# Mutating a minibinder against Asp3, round by round

The starting design was a 67-residue minibinder, a short loop followed by two helices, modelled against the accessory Sec system protein Asp3 from Agathobacter. Every structure and every change in binding described here was predicted by computer, and none was measured in an experiment.

The target, possibly a single domain of the protein: MVNDKWIIRWQEYLKNSYAHGSLMKFLPDGTVEYTNKLMPPGTVIHEWFSKTNHQTNRVEPSLPLIDGESAYSITMNIDYDEMEAAGLMLRIMFYGRYDEVAGSLIVREPHAIFKPPITTYSYSIQLINGGVSKFVFRSLILREASREEYDEDQERIKKIKEHSKKSKAKRRRGEQA

The starting binder: QPFFANFDEEDFEVLLEIMREVIERLRKAAKGGDPRVIERLKLLEAWHERIEEAFEEFLERKRARRQ

Predicted complex (target, then binder):
């Protein structure tokens, strides 16, 4: 079934947020209004886990189980200030049975389709600051994606990467001045 | 300040691309003359420069390891 869908809220009680110097307002519907003008880009703002992390007080996992034989779609339901670009990204970390890194994925577009590495036992999702000072986090939406959706998206990404490699080659030769 | 523990090349590239988009938007907004926007822009430009330097150091380490 391609219609299984999980709505992932911030879940303040998970204690995996960058709170230093932050103003966070938690609304009844699970929306978080977040402001921090001094948070460096690259900072992990919040992290969700698919299994209990005993080092973090055994908080219940906030992510659904996924498997390596299925494809999934992830959507960032986040609103930004008019003056700011969509300046957040996700990093999905995949782990094997012994917590070894099995792979990772960076998501900069509001929507992405992926397949977990075949050896994946657990995963986490990191919300990373790319330079915004303010945003409204509503949810992440995770759903199963069809094989056809995955295949079409992979062709799209392949074409984008071919174009990006040409631009990077020019930038590395100093043509960006 | 190890903000970039476990960042690979793509992580740096995407972060820097996002930052450039944010900076460009702030530059347009700064034309209005709001000193708060101008101050924010300067801070973000300084962070962008520091992260570019970190990325160059990452690339240098990666090249040295392959040699």
């Amino acid at each position: 079934m391609v219609n299984d869908k999980w709505i992932i809220r911030w879940q303040e009680y998970l204690k995996n947020s960058y709170a230093h110097g932050s103003l966070m307002k938690f609304l009844p519907d699970g929306t978080v209004e977040y402001t921090n003008k001094l948070m460096p880009p690259g900072t992990v703002i919040h992290e969700w886990f698919s299994k209990t992390n005993h080092q973090t007080n055994r908080v219940e996992p906030s992510l659904p189980l996924i498997d390596g034989e299925s494809a999934y779609s992830i959507t960032m339901n986040i609103d930004y200030d008019e003056m700011e670009a969509a300046g957040l990204m996700l990093r999905i970390m995949f782990y094997g049975r012994y917590d070894e890194v099995a792979g990772s994925l960076i998501v900069r577009e509001p929507h992405a389709i992926f397949k977990p590495p075949i050896t994946t036992y657990s995963y986490s999702i990191q919300l990373i600051n790319g330079g915004v000072s303010k945003f409204v986090f509503r949810s992440l939406i995770l759903r199963e994606a069809s094989r056809e959706e995955y295949d079409e998206d992979q062709e799209r990404i392949k074409k984008i990467k071919e174009h990006s490699k040409k631009s990077k080659a020019k930038r590395r030769r100093g043509e960006q001045a | 300040q190890p903000f970039f523990a476990n960042f690979d090349e793509e992580d740096f590239e995407v972060l820097l691309e996002i930052m450039r988009e944010v900076i460009e938007r702030l530059r347009k907004a700064a034309k209005g003359g709001d000193p708060r926007v101008i101050e924010r822009l300067k801070l973000l430009e300084a962070w962008h420069e520091r992260i570019e330097e970190a990325f160059e150091e990452f690339l240098e380490r990666k090249r040295a390891r392959r040699q």

The binder's first helix laid Val14, Leu15 and Ile18 across a patch that included the target's Met89 and Ile106. Beside them, binder Asp11 formed a salt bridge with target Arg91, while binder Glu17 and Glu21 paired with target Arg108. On the second helix, Trp47 and Ile51 rested against the target loop around Pro41, and Arg40 hydrogen bonded to the target's backbone.

## Round 1: D8S and R25M

Making D8S in the opening loop and R25M in the first helix left predicted affinity about the same. Binder Asp8 had only grazed target Ser104, so serine had little to lose. Binder Arg25 had hydrogen bonded to the backbone of target Glu82 and leaned on Glu84 and Ala85. Methionine, whose side chain cannot donate such a bond, settled against target Met83. The starting design remained the incumbent, the best so far.

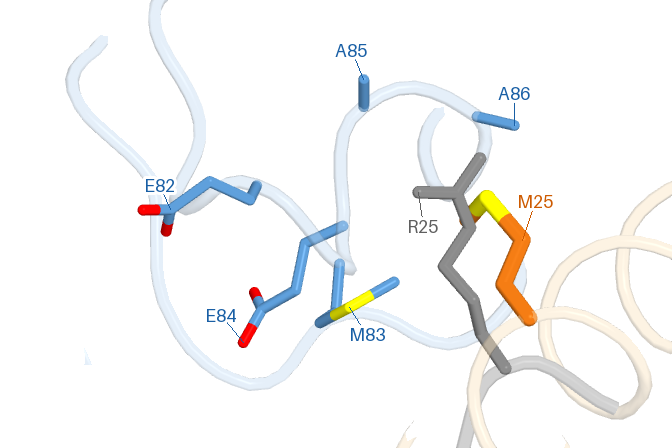
R25M, with the old side chain in gray, the new one in orange and target residues Glu82 to Ala86 in blue. In every panel, a dashed line is a polar contact in that particular model; only those that persist from model to model count as bonds in the text.

## Round 2: R25V and L43D

Pairing R25V with L43D, in the second helix, was expected neither to help nor to hurt, and neither was kept. Valine still touched target Ala85, while aspartate gave up leucine's faint contact with target Lys37 and Leu38. Once again, the bond to target Glu82 appeared dispensable.

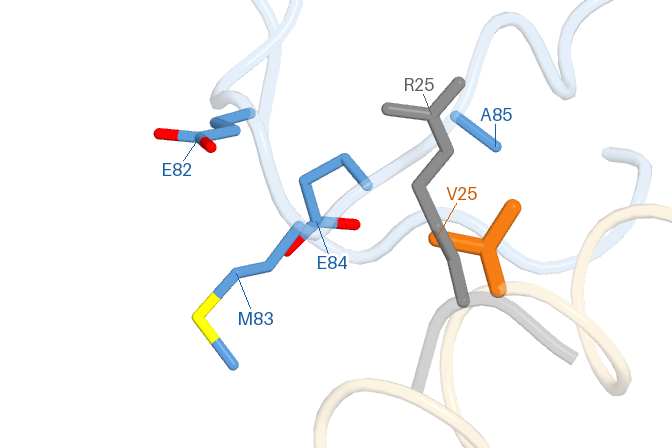
R25V beside target Glu82, Met83, Glu84 and Ala85.

## Round 3: F3Y

The loop mutation F3Y gave an equivalent predicted binder and was set aside. Phenylalanine had lain against target Pro40, whereas tyrosine, the same ring with a hydroxyl added, only brushed target Gly42.

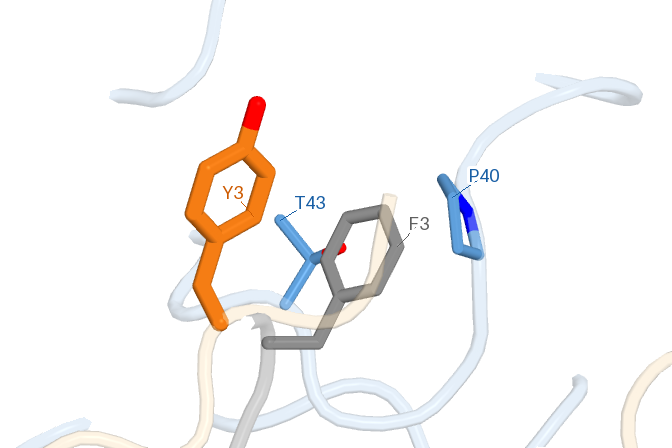
F3Y with target Pro40 and Thr43.

## Round 4: F7V and L15K

With F7V in the loop and L15K in the first helix, predicted affinity fell, so the incumbent stayed. Binder Phe7 had rested on target Ile128, but valine found no lasting partner. Binder Leu15 had nestled among target Pro41, Gly42 and Met89, whereas lysine kept only Gly42, hydrogen bonding to its backbone. The whole binder shifted, and its Asn6 lost a backbone hydrogen bond to target Arg91.

Shrinking one hydrophobic side chain and putting a charge in place of another probably spoiled the fit to this nonpolar surface, though their effects could not be separated.

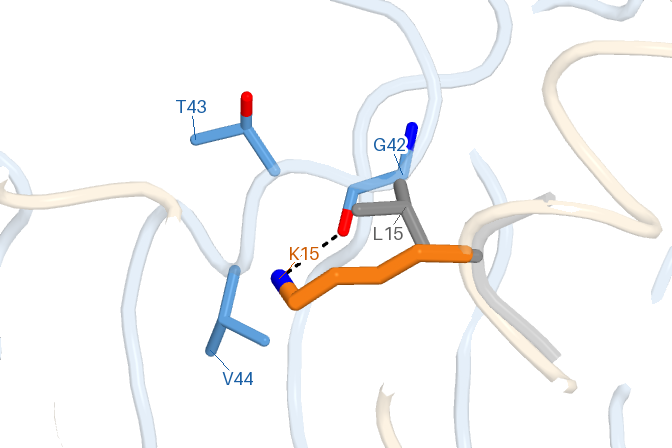
L15K near target Gly42, Thr43 and Val44, with the old binder laid onto the new pose.

## Round 5: A5W

A5W made no real difference to predicted binding and was dropped. The binder's loop alanine had skimmed target Arg91, and the much larger tryptophan made no stable contact with the target.

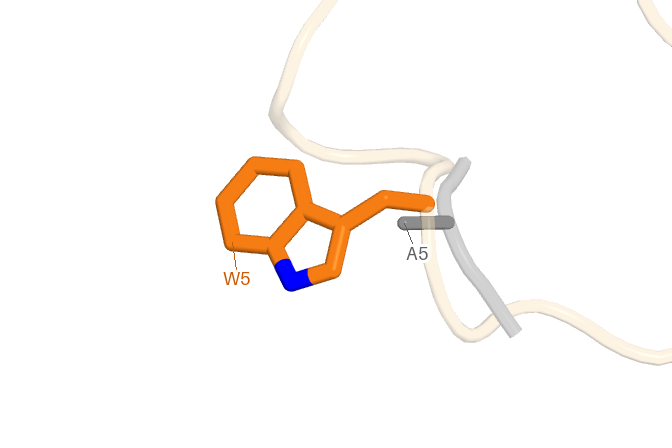
A5W, with no target residue near enough to draw.

## Round 6: Q1G and E24A

Predicted affinity held level after Q1G and E24A, leaving the incumbent in place. Neither binder position, one at the tip of the loop and one in the first helix, engaged the target steadily before or after.

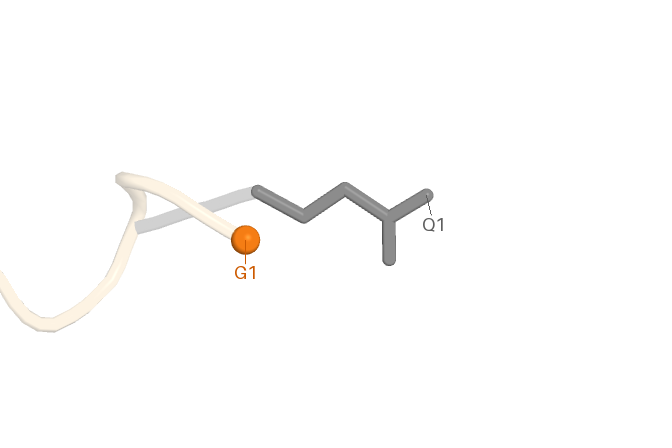
Q1G, with no target residue within drawing distance.

## Round 7: F4W and A5M

The neighbouring loop mutations F4W and A5M were predicted to be neutral together and were not retained. Binder Phe4's light touch on target Pro41 and Gly42 disappeared, as did binder Ala5's on target Arg91. Extra bulk here again failed to add a contact of its own.

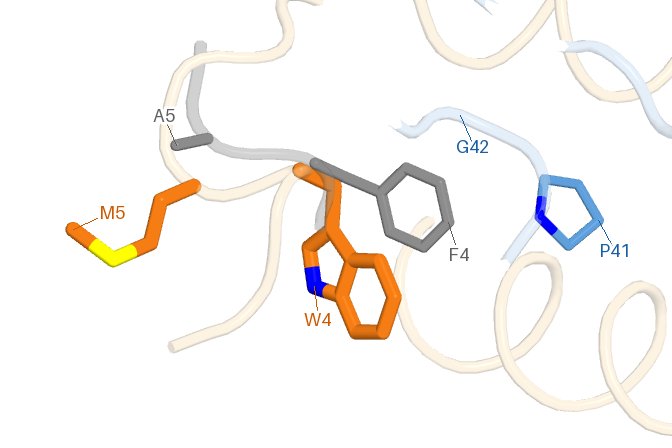
F4W and A5M alongside target Pro41 and Gly42.

## Round 8: V22K

V22K, in the first helix, produced neither a better nor a poorer predicted binder, so valine stayed. It had touched target Ala85. Lysine formed a salt bridge with target Glu84, bonded to that residue's backbone and lay along target Gly131 and Val132.

Meanwhile, binder Arg25 lost its contact with target Glu84, and binder Arg40 its bond to target Lys37. Those losses, or the cost of stripping water from a charged group, may have cancelled the gains.

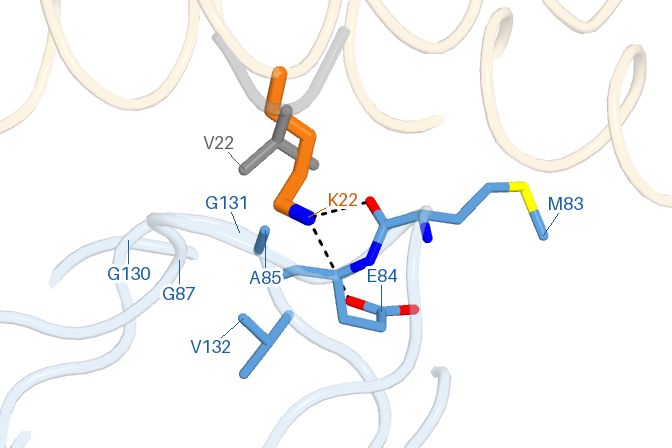
V22K among target residues including Glu84, Ala85, Gly131 and Val132.

## Round 9: D8N and R40H

When D8N was combined with R40H, predicted affinity rose, and this design became the incumbent. Binder Asn8 grazed target Ser104 just as aspartate had. In the second helix, Arg40 had bonded to the backbones of target Lys37, Gly131 and Val132. Histidine kept only the Gly131 bond, along with the contact with target Ser133.

The contacts alone did not explain the gain. A compact ring may be less costly to hold in place than a flexible arginine, but neither mutation was tested alone.

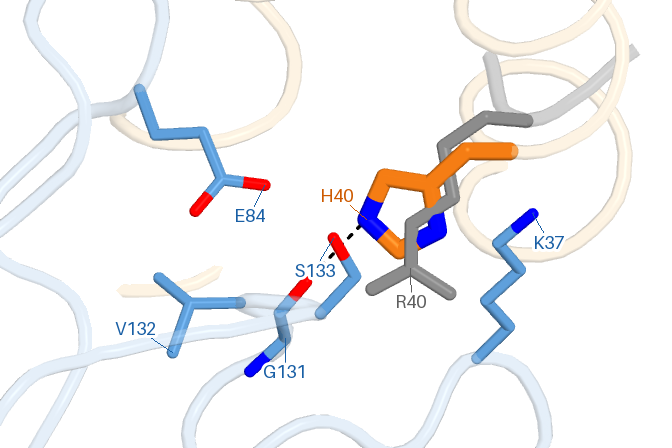
R40H facing target Lys37, Glu84, Gly131, Val132 and Ser133.

## Round 10: A29W and H40L

Adding A29W and H40L to the new incumbent made a poorer predicted binder, and both were discarded. In the first helix, tryptophan touched target Met83 as alanine had. Leucine lost histidine's bond to target Gly131 and only skirted target Glu84 and Ser133. Its inability to form a side-chain hydrogen bond was a plausible cause, although the tryptophan may have contributed.

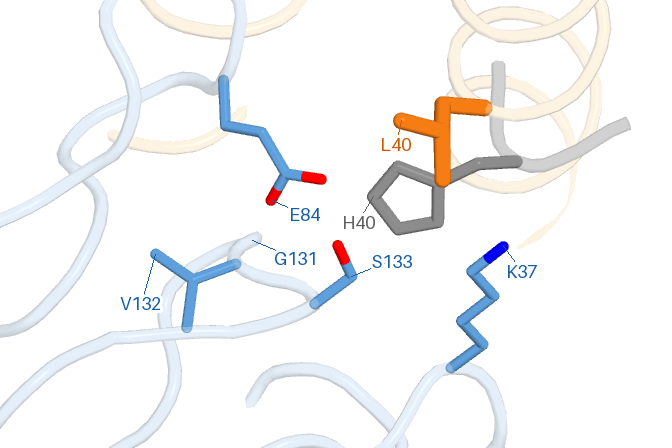
H40L with target Lys37, Glu84 and Gly131 to Ser133.

## Round 11: F3Y and H40S

F3Y and H40S together were expected to hurt binding and were not carried forward. Binder Phe3 only brushed target Gly42 and Thr43 in this incumbent, and tyrosine sat more snugly, against target Pro40 and Gly42. Binder Ser40, however, lost hold of target Gly131 and Ser133. Since F3Y had been neutral in the starting design, serine was the likelier cause.

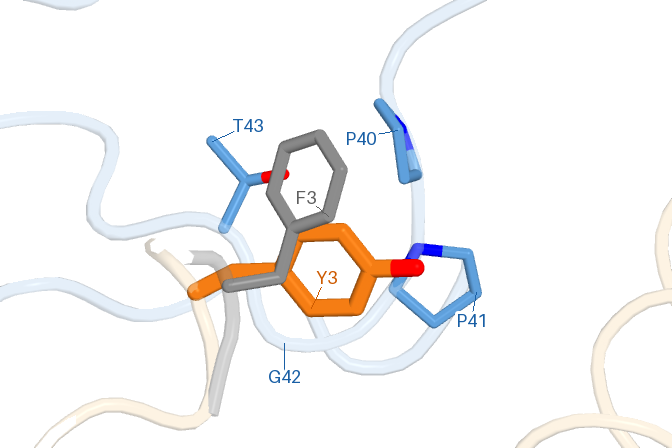
F3Y next to the target stretch from Pro40 to Thr43.

## Round 12: F3I

After F3I, predicted affinity was essentially unchanged, and phenylalanine stayed. Isoleucine firmed up a glancing contact with target Gly42, but this loop position seemed indifferent to whether its side chain was aromatic or branched.

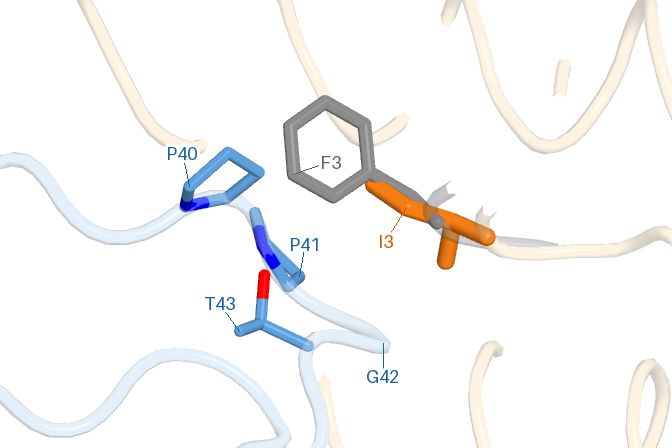
F3I by target Pro40, Pro41, Gly42 and Thr43.

## Round 13: N6T

The loop mutation N6T matched the incumbent in predicted binding without replacing it. Threonine preserved the backbone hydrogen bond to target Arg91 and added another through its side chain. Such a bond often just replaces one to water, which may be why it brought no benefit.

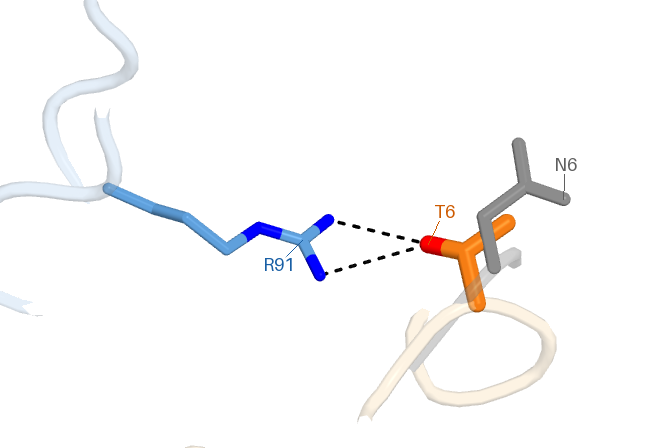
N6T and target Arg91.

## Round 14: H40S

On its own, H40S lowered predicted affinity, so histidine was retained. Serine again lost the bond to target Gly131 and the contact with target Ser133, and binder Arg25 let go of target Glu82 and Glu84. Serine can hydrogen bond, but it was probably too short to span this gap. The result supported that reading of round 11.

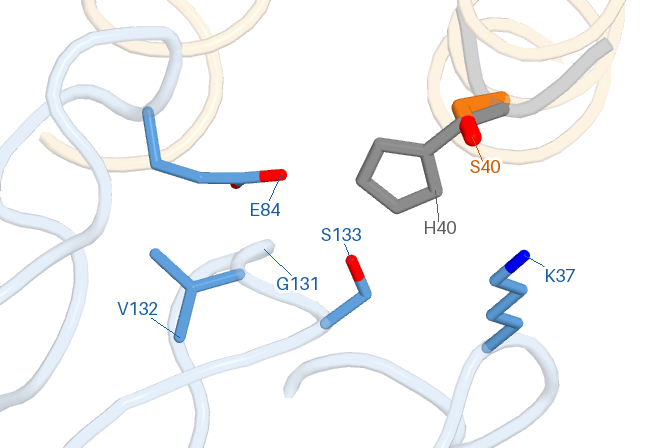
H40S opposite target Lys37, Glu84, Gly131, Val132 and Ser133.

## Round 15: D11W and V14M

D11W and V14M, about a turn apart in the first helix, gave a far poorer predicted binder and were rejected. Methionine kept valine's contacts with target Ile106 and Arg108. Tryptophan spread over target Gly42, Met89, Ile106 and Ile128, but the aspartate's salt bridge to target Arg91 was gone, and binder Phe7 also lost touch with that arginine.

New hydrophobic contact apparently could not replace the charge pair. That remains an inference, because crowding by either larger side chain could also have mattered.

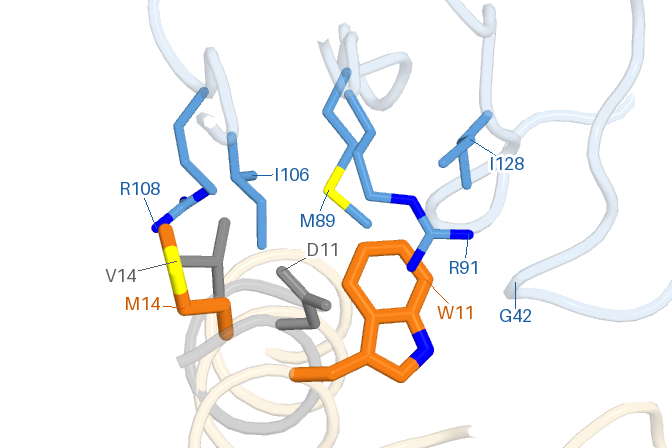
D11W and V14M against target Gly42, Met89, Arg91, Ile106, Arg108 and Ile128.

## Round 16: N8A and R25K

N8A with R25K had no clear effect on predicted affinity, and the incumbent stood. Alanine shed the marginal contact with target Ser104. Lysine reproduced arginine's interactions, adding a bond to the backbone of target Glu84 and a contact with target Met83. Binder position 25 had now accepted methionine, valine and lysine, each alongside another mutation.

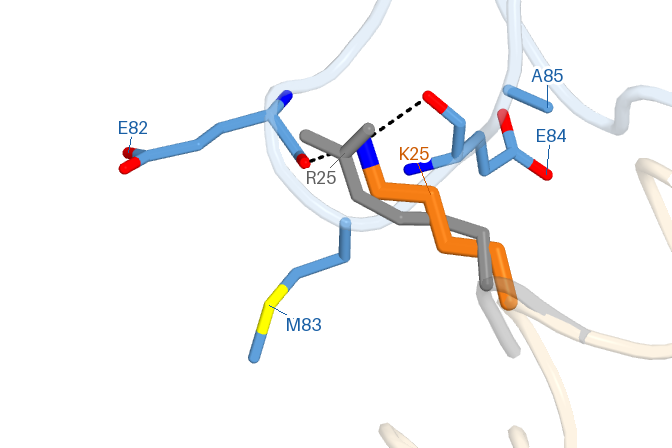
R25K along the target loop from Glu82 to Ala85.

## Round 17: V22I

V22I yielded a better predicted binder, which became the incumbent. In the previous one, binder Val22 had hovered at the edge of contact with target Ala85, Gly87 and Gly130 to Val132. Isoleucine, one carbon larger, pressed against target Glu84 and Gly131. Binder Phe7 gained contact with target Met89 and binder Leu15 with target Gly130, while binder Arg25 moved its hydrogen bond from the backbone of target Glu82 to that of Met83.

Isoleucine probably filled a loose space between two target loops. Lysine had also reached both, in the starting design, but brought a charge that needed accommodating.

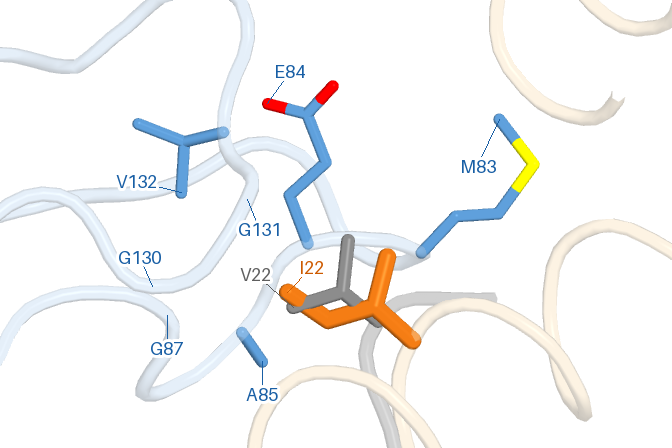
V22I amid target Met83 to Ala85, Gly87 and Gly130 to Val132.

## Round 18: H40N

With H40N, predicted affinity fell, and the incumbent was kept. Binder His40 had by now been hydrogen bonding to both target Glu84 and the backbone of target Gly131. Asparagine turned instead to the backbone of target Met83 and leaned on Ala85, and binder Ile22 lost its contacts with target Glu84 and Gly131. Polarity alone seemed insufficient without the reach and shape to link the two loops.

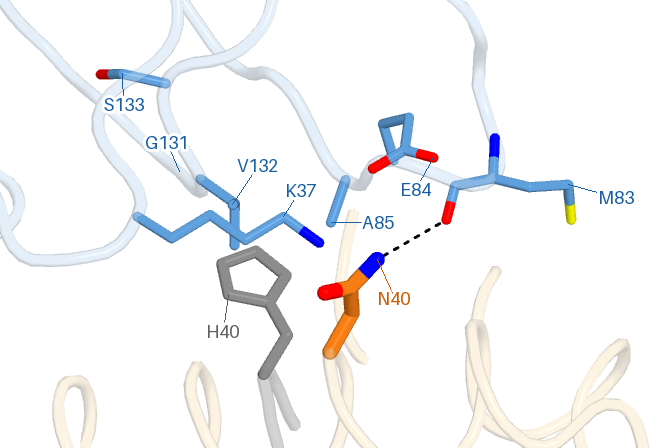
H40N with target residues including Met83, Glu84, Ala85 and Gly131.

## The final design

The best design came from round 17 and carried D8N, V22I and R40H. It was a far better predicted binder than the start, with a confidently modelled interface.

Its sequence: QPFFANFNEEDFEVLLEIMREIIERLRKAAKGGDPRVIEHLKLLEAWHERIEEAFEEFLERKRARRQ

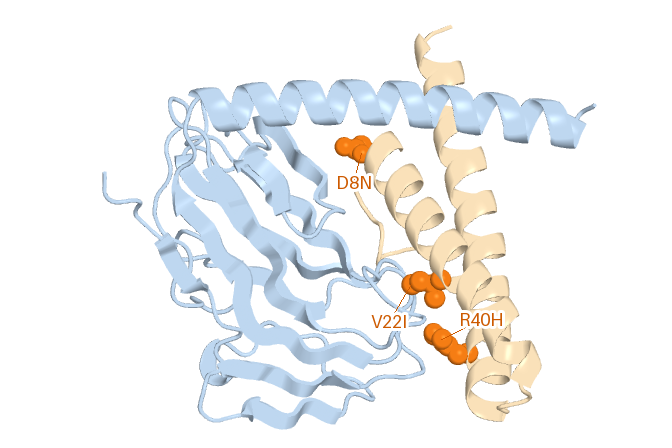
The final complex, with the target in pale blue, the binder in pale orange and the D8N, V22I and R40H side chains as orange spheres.

## What Asp3 wants from a binder

The predictions favored a hydrophobic helix face with acidic residues beside it. Binder Val14, Leu15 and Ile18, helped by Phe7, covered the region around target Met89, while binder Met19, Trp47 and Ile51 gathered around target Pro41. Binder Asp11 paired with target Arg91, and binder Glu17 and Glu21 with target Arg108. Several of these positions were never mutated, so their importance rests on the modelled contacts alone.

Between target Glu84 and Gly131, the predictions favored a snug nonpolar side chain, isoleucine, at binder position 22, and a hydrogen-bonding ring, histidine, at binder position 40. Serine and asparagine were poorer substitutes for that histidine, and leucine probably was too.

The other changes to avoid were the paired mutations that shrank binder Phe7 while charging position 15, and that removed binder Asp11's charge while enlarging positions 11 and 14. Binder positions 1, 3 to 6, 8, 24, 25 and 43 tolerated substitution, but the extra bulk and hydrogen bonds tried among them brought no predicted gain.